# Mutating a minibinder against an excisionase-family protein

The starting design is a 72-residue minibinder that lays two helices against its target, an excisionase-family DNA binding domain protein from Clostridia.

The target sequence, possibly one domain of the protein: MRLGDLRDLPPFLTVEEAAELLRLKKRTAYDLVARGEIPSVRLGRFIRIPAASVIRMARLGELEEGGAGPEKHNS

The starting binder: SGGGSSDEDDIELARLTIRYNAADLMIRSLRRRARESGASARILRRIRRHHARMRRTQRKIDRVKRRIAAAQ

The two are predicted to dock like this:
Amino acid sequence: MRLGDLRDLPPFLTVEEAAELLRLKKRTAYDLVARGEIPSVRLGRFIRIPAASVIRMARLGELEEGGAGPEKHNS
Amino acid sequence: SGGGSSDEDDIELARLTIRYNAADLMIRSLRRRARESGASARILRRIRRHHARMRRTQRKIDRVKRRIAAAQ
């Protein structure tokens, strides 16, 4: 999997894949998912991380400071 | 018991860690694009923006770590 390539992510990631992208240890990632700090969904019996959530986290600096639009403050 | 610093500080540290690493992920992606298509002014500005985000986040991480150390 291309860990630094946001354009080619599958729509849902395993917890391990999300951990790799975010440079978190596997144990830390599972703990953060359990705490609700990393968004997750159930797909059948499996826990998956929406790739859109990871992409949104990566783009937060662009939405808060460098956005060309009028939305300067949208909590 | 009365401090409440351990659990709240652990959660805050986790959120800050995610924010820091998410900015780093974006920098890695932008650096790859710069190698492929050239380091335009726009790409360099975006990299600088995410570095600033990481610096602000690191300061908050350091504050949380000091709070934890002071509470022992």

Helix 1 supplies most of the interface. Its Ala14, Ile18, Ala22, Leu25 and Met26 meet largely hydrophobic target surface, while Arg15 and Asp24 form salt bridges with target Glu37 and Arg23. From helix 2, Arg46 and His50 reach target Glu62.

All structures and changes in binding here are computed predictions, not measurements.

## D10K/I11R

Does D10K/I11R bind less well than the starting design? No, it is predicted to bind better.

On helix 1, Asp10 and Ile11 only graze target Arg35, with Ile11 also near target Glu37. Afterwards, Lys10 has no lasting partner and Arg11 brushes that glutamate. Extra positive charge may suit it, but neither mutation can be credited alone. This mutant becomes the current lead.

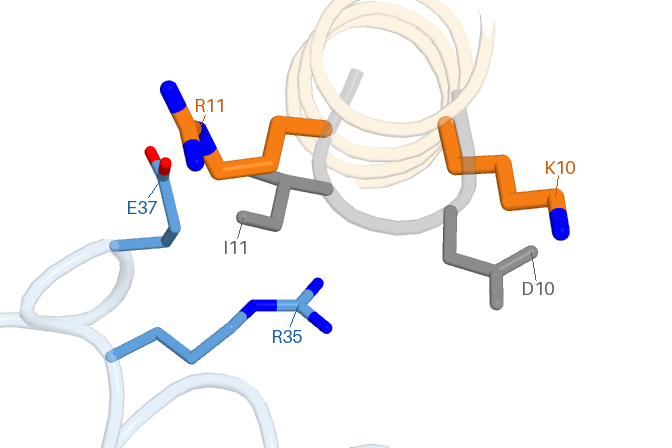
D10K/I11R beside target Arg35 and Glu37, with old side chains gray, new ones orange and target residues blue. Dashes in these pictures mark polar contacts in a single prediction; the discussion ignores those that don't recur across predictions.

## M54K

Does the binder attach better after M54K? Yes, its modelled binding improves.

Neither methionine nor lysine at this helix 2 position keeps hold of the target. Binder Arg49 gains a contact with target Glu65, so the benefit may be indirect. M54K joins the current lead.

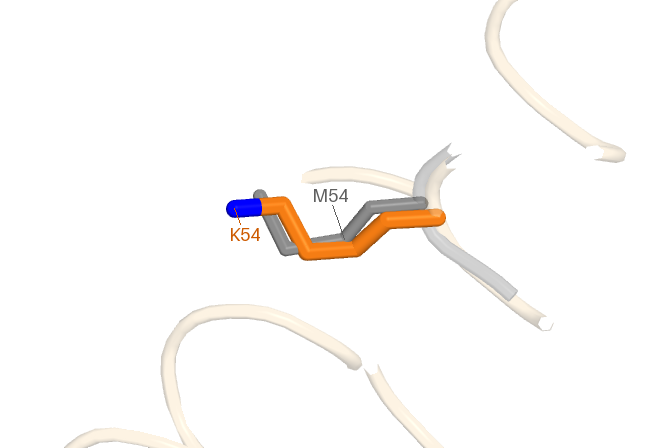
M54K, with the old binder laid onto the new pose and no target residue close enough to draw.

## K10V/I43Y

Is K10V/I43Y an upgrade for binding? No, it is a large predicted downgrade.

Neither Lys10 on helix 1 nor Ile43 on helix 2 has a steady target partner, yet the mutant cannot be placed reliably on the target. The contacts do not explain why. The current lead stays.

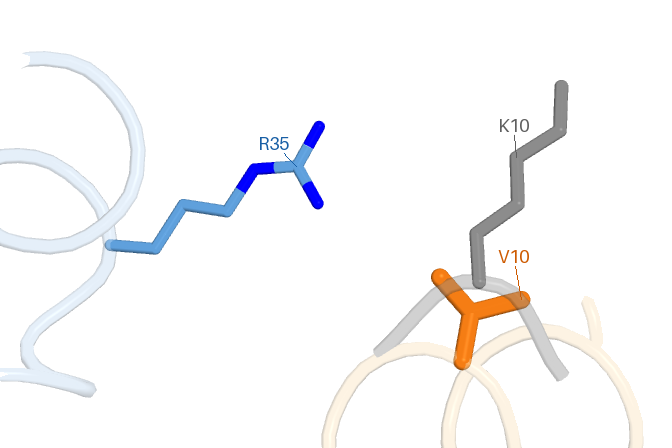
K10V near target Arg35.

## R42T/R46N

Does R42T/R46N bind less well than the current lead? Yes, far less well in the prediction.

On helix 2, Arg42 skims target Glu71 and Arg46 forms a salt bridge with target Glu62. Their shorter, neutral replacements engage neither. Binder His50 also loses its hydrogen bond to that Glu62, and binder Arg49 leaves target Glu65. Losing this acidic foothold probably hurts, and the pair is dropped.

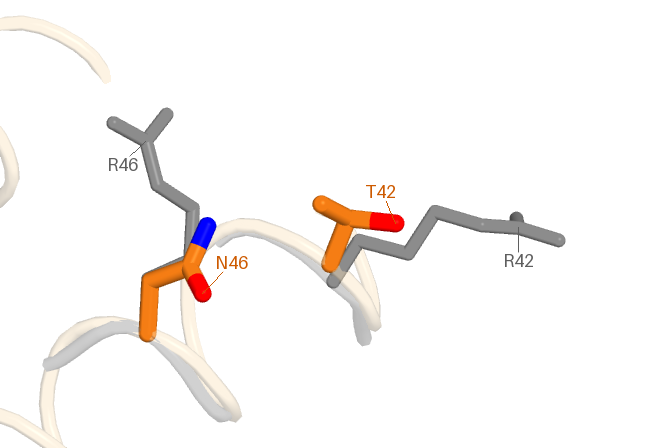
R42T/R46N, with the old binder laid onto the new pose and no target residue near enough to show.

## L25Y

Does L25Y help the binder attach? No, it is expected to attach far less well.

Leu25, midway along helix 1, nestles against target Leu6, Leu21 and Ala58. Tyrosine meets target Leu9 and Leu21 and hydrogen-bonds to the backbone of target Leu3, but the binder shifts. Its Ala22 and Met26 leave target Met57 and Ala58, and its Arg46 salt bridge breaks. The ring seems too bulky to fit without disturbing other contacts, and leucine stays.

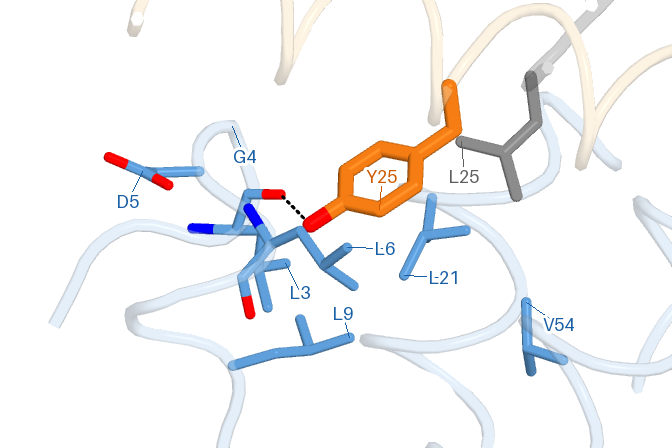
L25Y among target residues including Leu3, Leu6, Leu9 and Leu21.

## N21I/A22I

Is N21I/A22I a step up from the current lead? No, predicted binding takes a long step down.

On helix 1, Asn21 hydrogen-bonds to the backbone of target Leu22, and Ala22 rests on target Met57. The mutant has no dependable placement and is set aside. An isoleucine side chain cannot make that hydrogen bond and may crowd the alanine's space, so either mutation could be responsible.

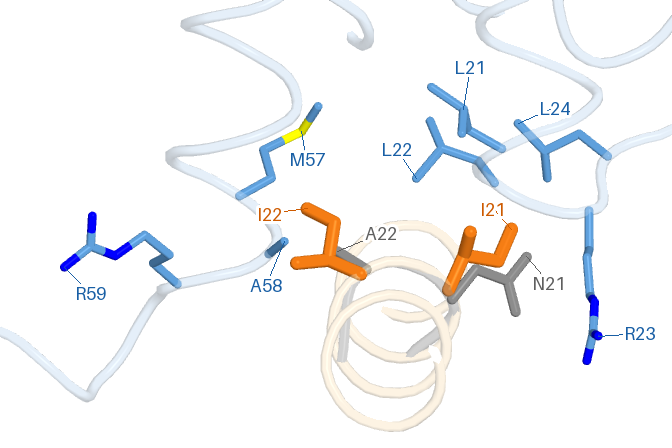
N21I/A22I laid onto the earlier pose, near target residues including Leu22, Arg23 and Met57.

## R28S/R42S

Does R28S/R42S weaken binding? Yes, the computed loss is large.

Arg28 on helix 1 lies along target Arg23, despite their like charges, and hydrogen-bonds to the backbone of target Leu21. Ser28 merely brushes target Gly4, while Ser42 on helix 2 gives up a faint contact with target Glu71. The binder shifts, its Arg32 gaining a salt bridge with target Asp5 as its Ile18 leaves target Glu37. Serine may be too short to do Arg28's job. Neither mutation is kept.

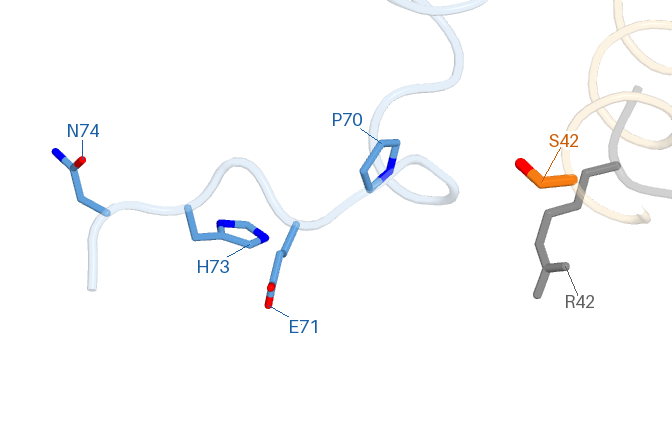
R42S with target Pro70, Glu71, His73 and Asn74.

## I18L

After I18L, does the binder hold the target better? Yes, it is predicted to hold far better.

Ile18 on helix 1 touches target Leu32 and Glu37. Leucine keeps both and adds target Leu22, Ile38 and Met57. The side chains are the same size, so shape is the likely reason: branching farther from the backbone may carry leucine deeper into this hydrophobic patch.

Binder Arg11 also settles against target Arg35, and binder Asn21 trades packing against target Leu22 for a hydrogen bond to the backbone of target Arg23. I18L is carried forward.

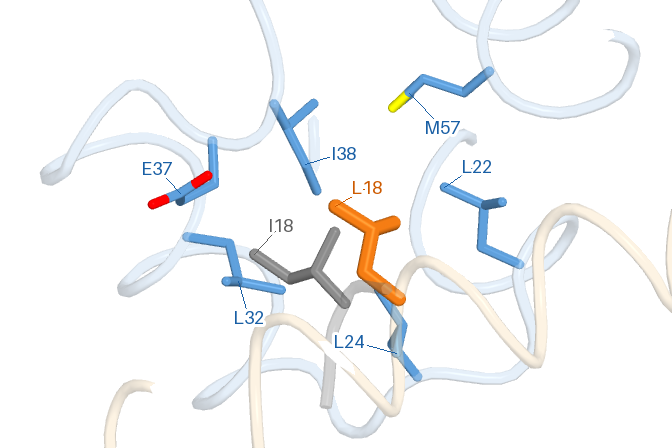
I18L among target Leu22, Leu24, Leu32, Glu37, Ile38 and Met57.

## R15K/R19I

Is R15K/R19I an upgrade over the current lead? No, it is a sideways move for predicted binding.

On helix 1, Lys15 still leans on target Glu37 but lacks arginine's salt bridge. It also avoids the like charge of target Arg35, so the effects may cancel. Ile19 loses only Arg19's glancing touch on target Leu60. The current lead is unchanged.

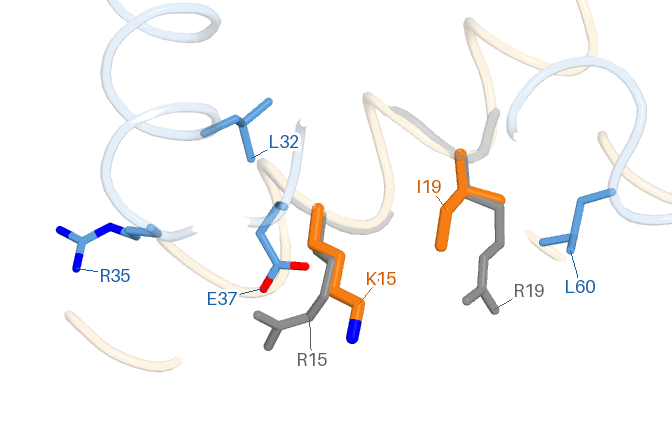
R15K/R19I with target Leu32, Arg35, Glu37 and Leu60.

## R46Y

Does the R46Y mutant bind less well? Yes, its modelled binding is much weaker.

Arg46 on helix 2 pairs with target Glu62, though it sits near target Arg59. Tyrosine finds no stable partner, and binder His50 and Met26 lose their packing against target Glu62 and Leu6. This single mutation suggests that the salt bridge outweighs any nearby repulsion. Arginine stays.

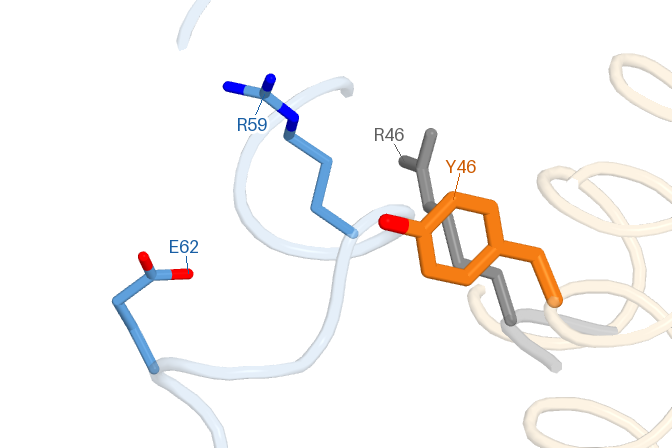
R46Y beside target Arg59 and Glu62.

## H50W

Does the binder attach better with H50W? No, it is expected to attach much less well.

His50 on helix 2 touches target Arg59 and hydrogen-bonds to target Glu62. Tryptophan lies against target Ala58 and Arg59 without that bond, and binder Arg46 loses its salt bridge too. Packing gained elsewhere apparently cannot replace these polar links, so histidine remains.

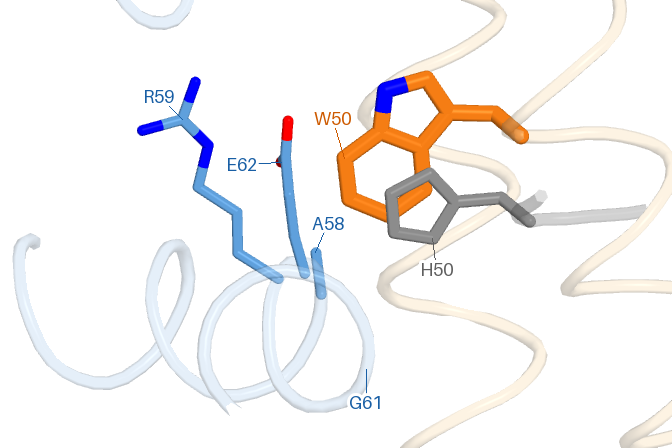
H50W with target Ala58, Arg59, Gly61 and Glu62.

## L25W

Is L25W an improvement for binding? No, it is a steep predicted downgrade.

Tryptophan keeps Leu25's contacts with target Leu6 and Leu21 and adds target Leu9, Val54, Ile55 and Ala58. However, binder Leu18 comes off target Leu22, and binder His50 off target Arg59. As with tyrosine, a large ring here seems to gain local contacts at the expense of the wider fit. The mutation is dropped.

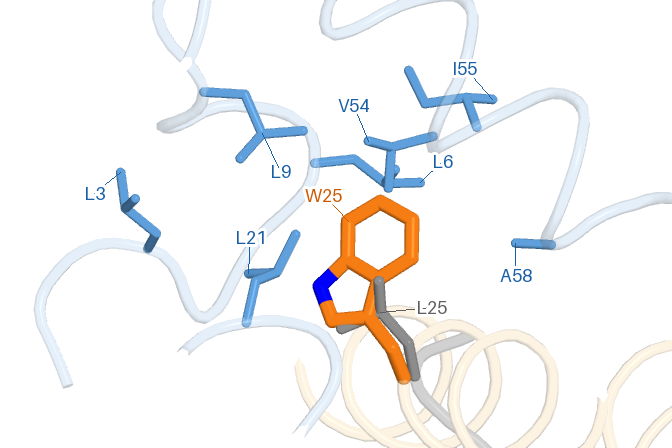
L25W among target residues including Leu6, Leu9, Leu21, Val54, Ile55 and Ala58.

## L18Y/N21M

Does L18Y/N21M bind less well than the current lead? Yes, far less well by prediction.

On helix 1, Leu18 fills the patch around target Leu32 and Ile38, and Asn21 bonds to the backbone of target Leu22 and Arg23. No trustworthy arrangement emerges for the mutant. Tyrosine may overfill the patch, and methionine cannot donate those hydrogen bonds, but the effects cannot be separated. Both are discarded.

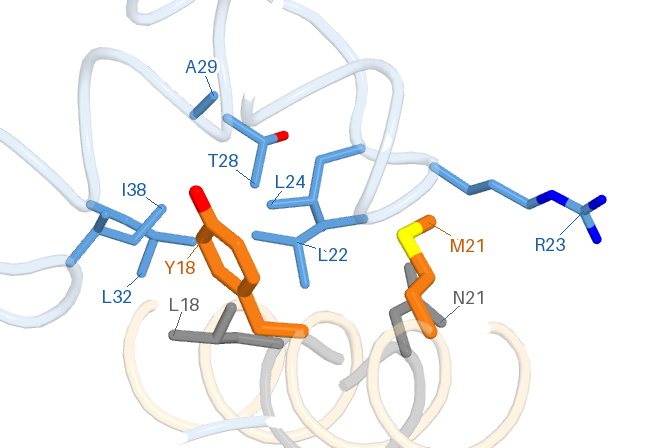
L18Y/N21M laid onto the earlier pose, near target residues including Leu22, Arg23, Leu32 and Ile38.

## R11I/R28S

Does R11I/R28S give a better grip on the target? No, the computed grip is far poorer.

On helix 1, Ile11 touches target Arg35 as arginine does. Ser28, however, loses Arg28's hold on target Arg23 and the backbone of target Leu21, and binder Leu18 slips off target Glu37. Suspicion again falls on R28S, though neither mutant isolates it. The current lead stands.

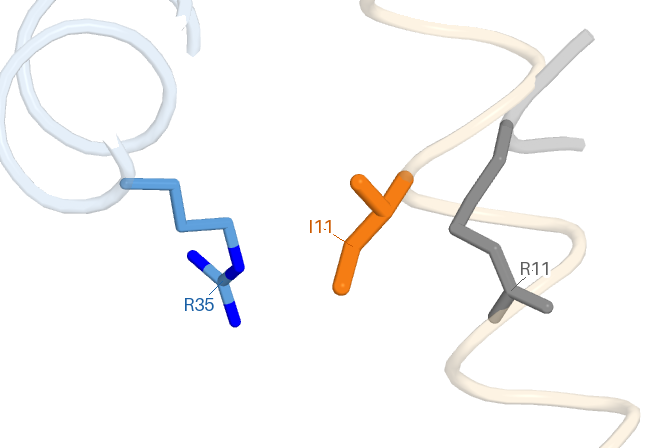
R11I next to target Arg35.

## R15N/R49Q

Is R15N/R49Q an upgrade? No, it is a major downgrade in predicted binding.

Arg15 on helix 1 forms a salt bridge with target Glu37, and Arg49 on helix 2 rests against target Glu62. With both made neutral, the binder's position becomes uncertain. Removing positive charge opposite both glutamates is a plausible cause, and the arginines stay.

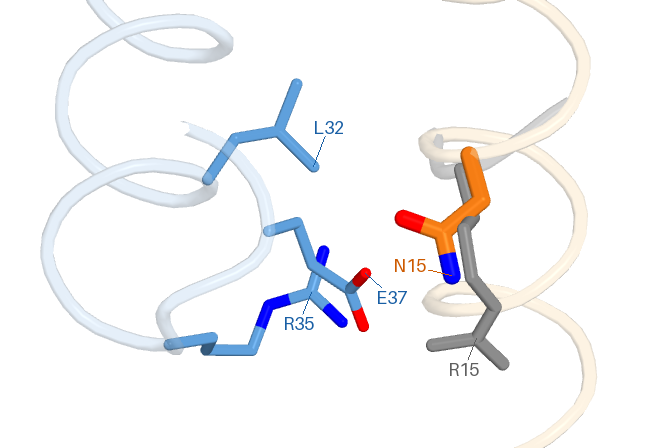
R15N laid onto the earlier pose, with target Leu32, Arg35 and Glu37.

## D24W

Does D24W bind less well than the current lead? Yes, it is modelled as far weaker.

Asp24 on helix 1 forms a salt bridge with target Arg23. Tryptophan lies against that arginine but cannot balance its charge. Binder Arg28 leaves target Leu21 and Arg23 for the backbone of target Gly4, suggesting that the aspartate also helps the two arginines sit together. D24W is not kept.

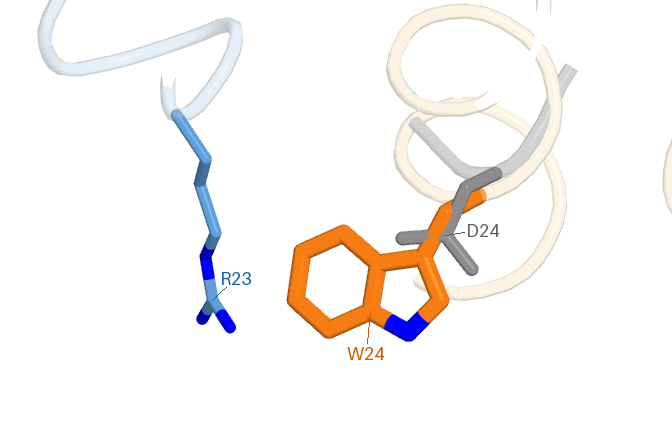
D24W beside target Arg23.

## The final design

The best design overall carries D10K/I11R/I18L/M54K and is predicted to bind far better than the start, with a confidently modelled interface.

Its sequence: SGGGSSDEDKRELARLTLRYNAADLMIRSLRRRARESGASARILRRIRRHHARKRRTQRKIDRVKRRIAAAQ

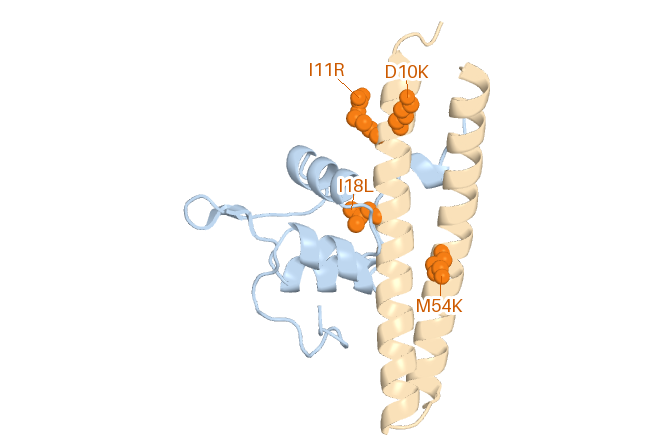
The whole final complex, with the target pale blue, the binder pale orange and side chains that differ from the start as orange spheres.

## What this target wants from a binder

The predictions favor a hydrophobic center of well-fitting, medium-sized side chains. Leucine at binder position 18 reaches target Leu22, Leu32, Ile38 and Met57, while leucine at 25 suits target Leu6 and Leu21.

Around that center, they favor matched polar partners: binder Asp24 for target Arg23, and binder Arg46 and His50 for target Glu62. Binder Asn21 and Arg28, which bond to the target's backbone, and the small Ala22 also look worth keeping, although that evidence comes from paired mutations. So does the case for positive charge at binder positions 10, 11 and 15, where lysine appears tolerable in place of Arg15. Lysine at 54 helps without steady contact.

The predictions argue against aromatic rings at binder positions 24, 25, 46 and 50, and against stripping charge opposite the target's glutamates. A bigger side chain may touch more of this target and still cost the binder the interactions that seat it.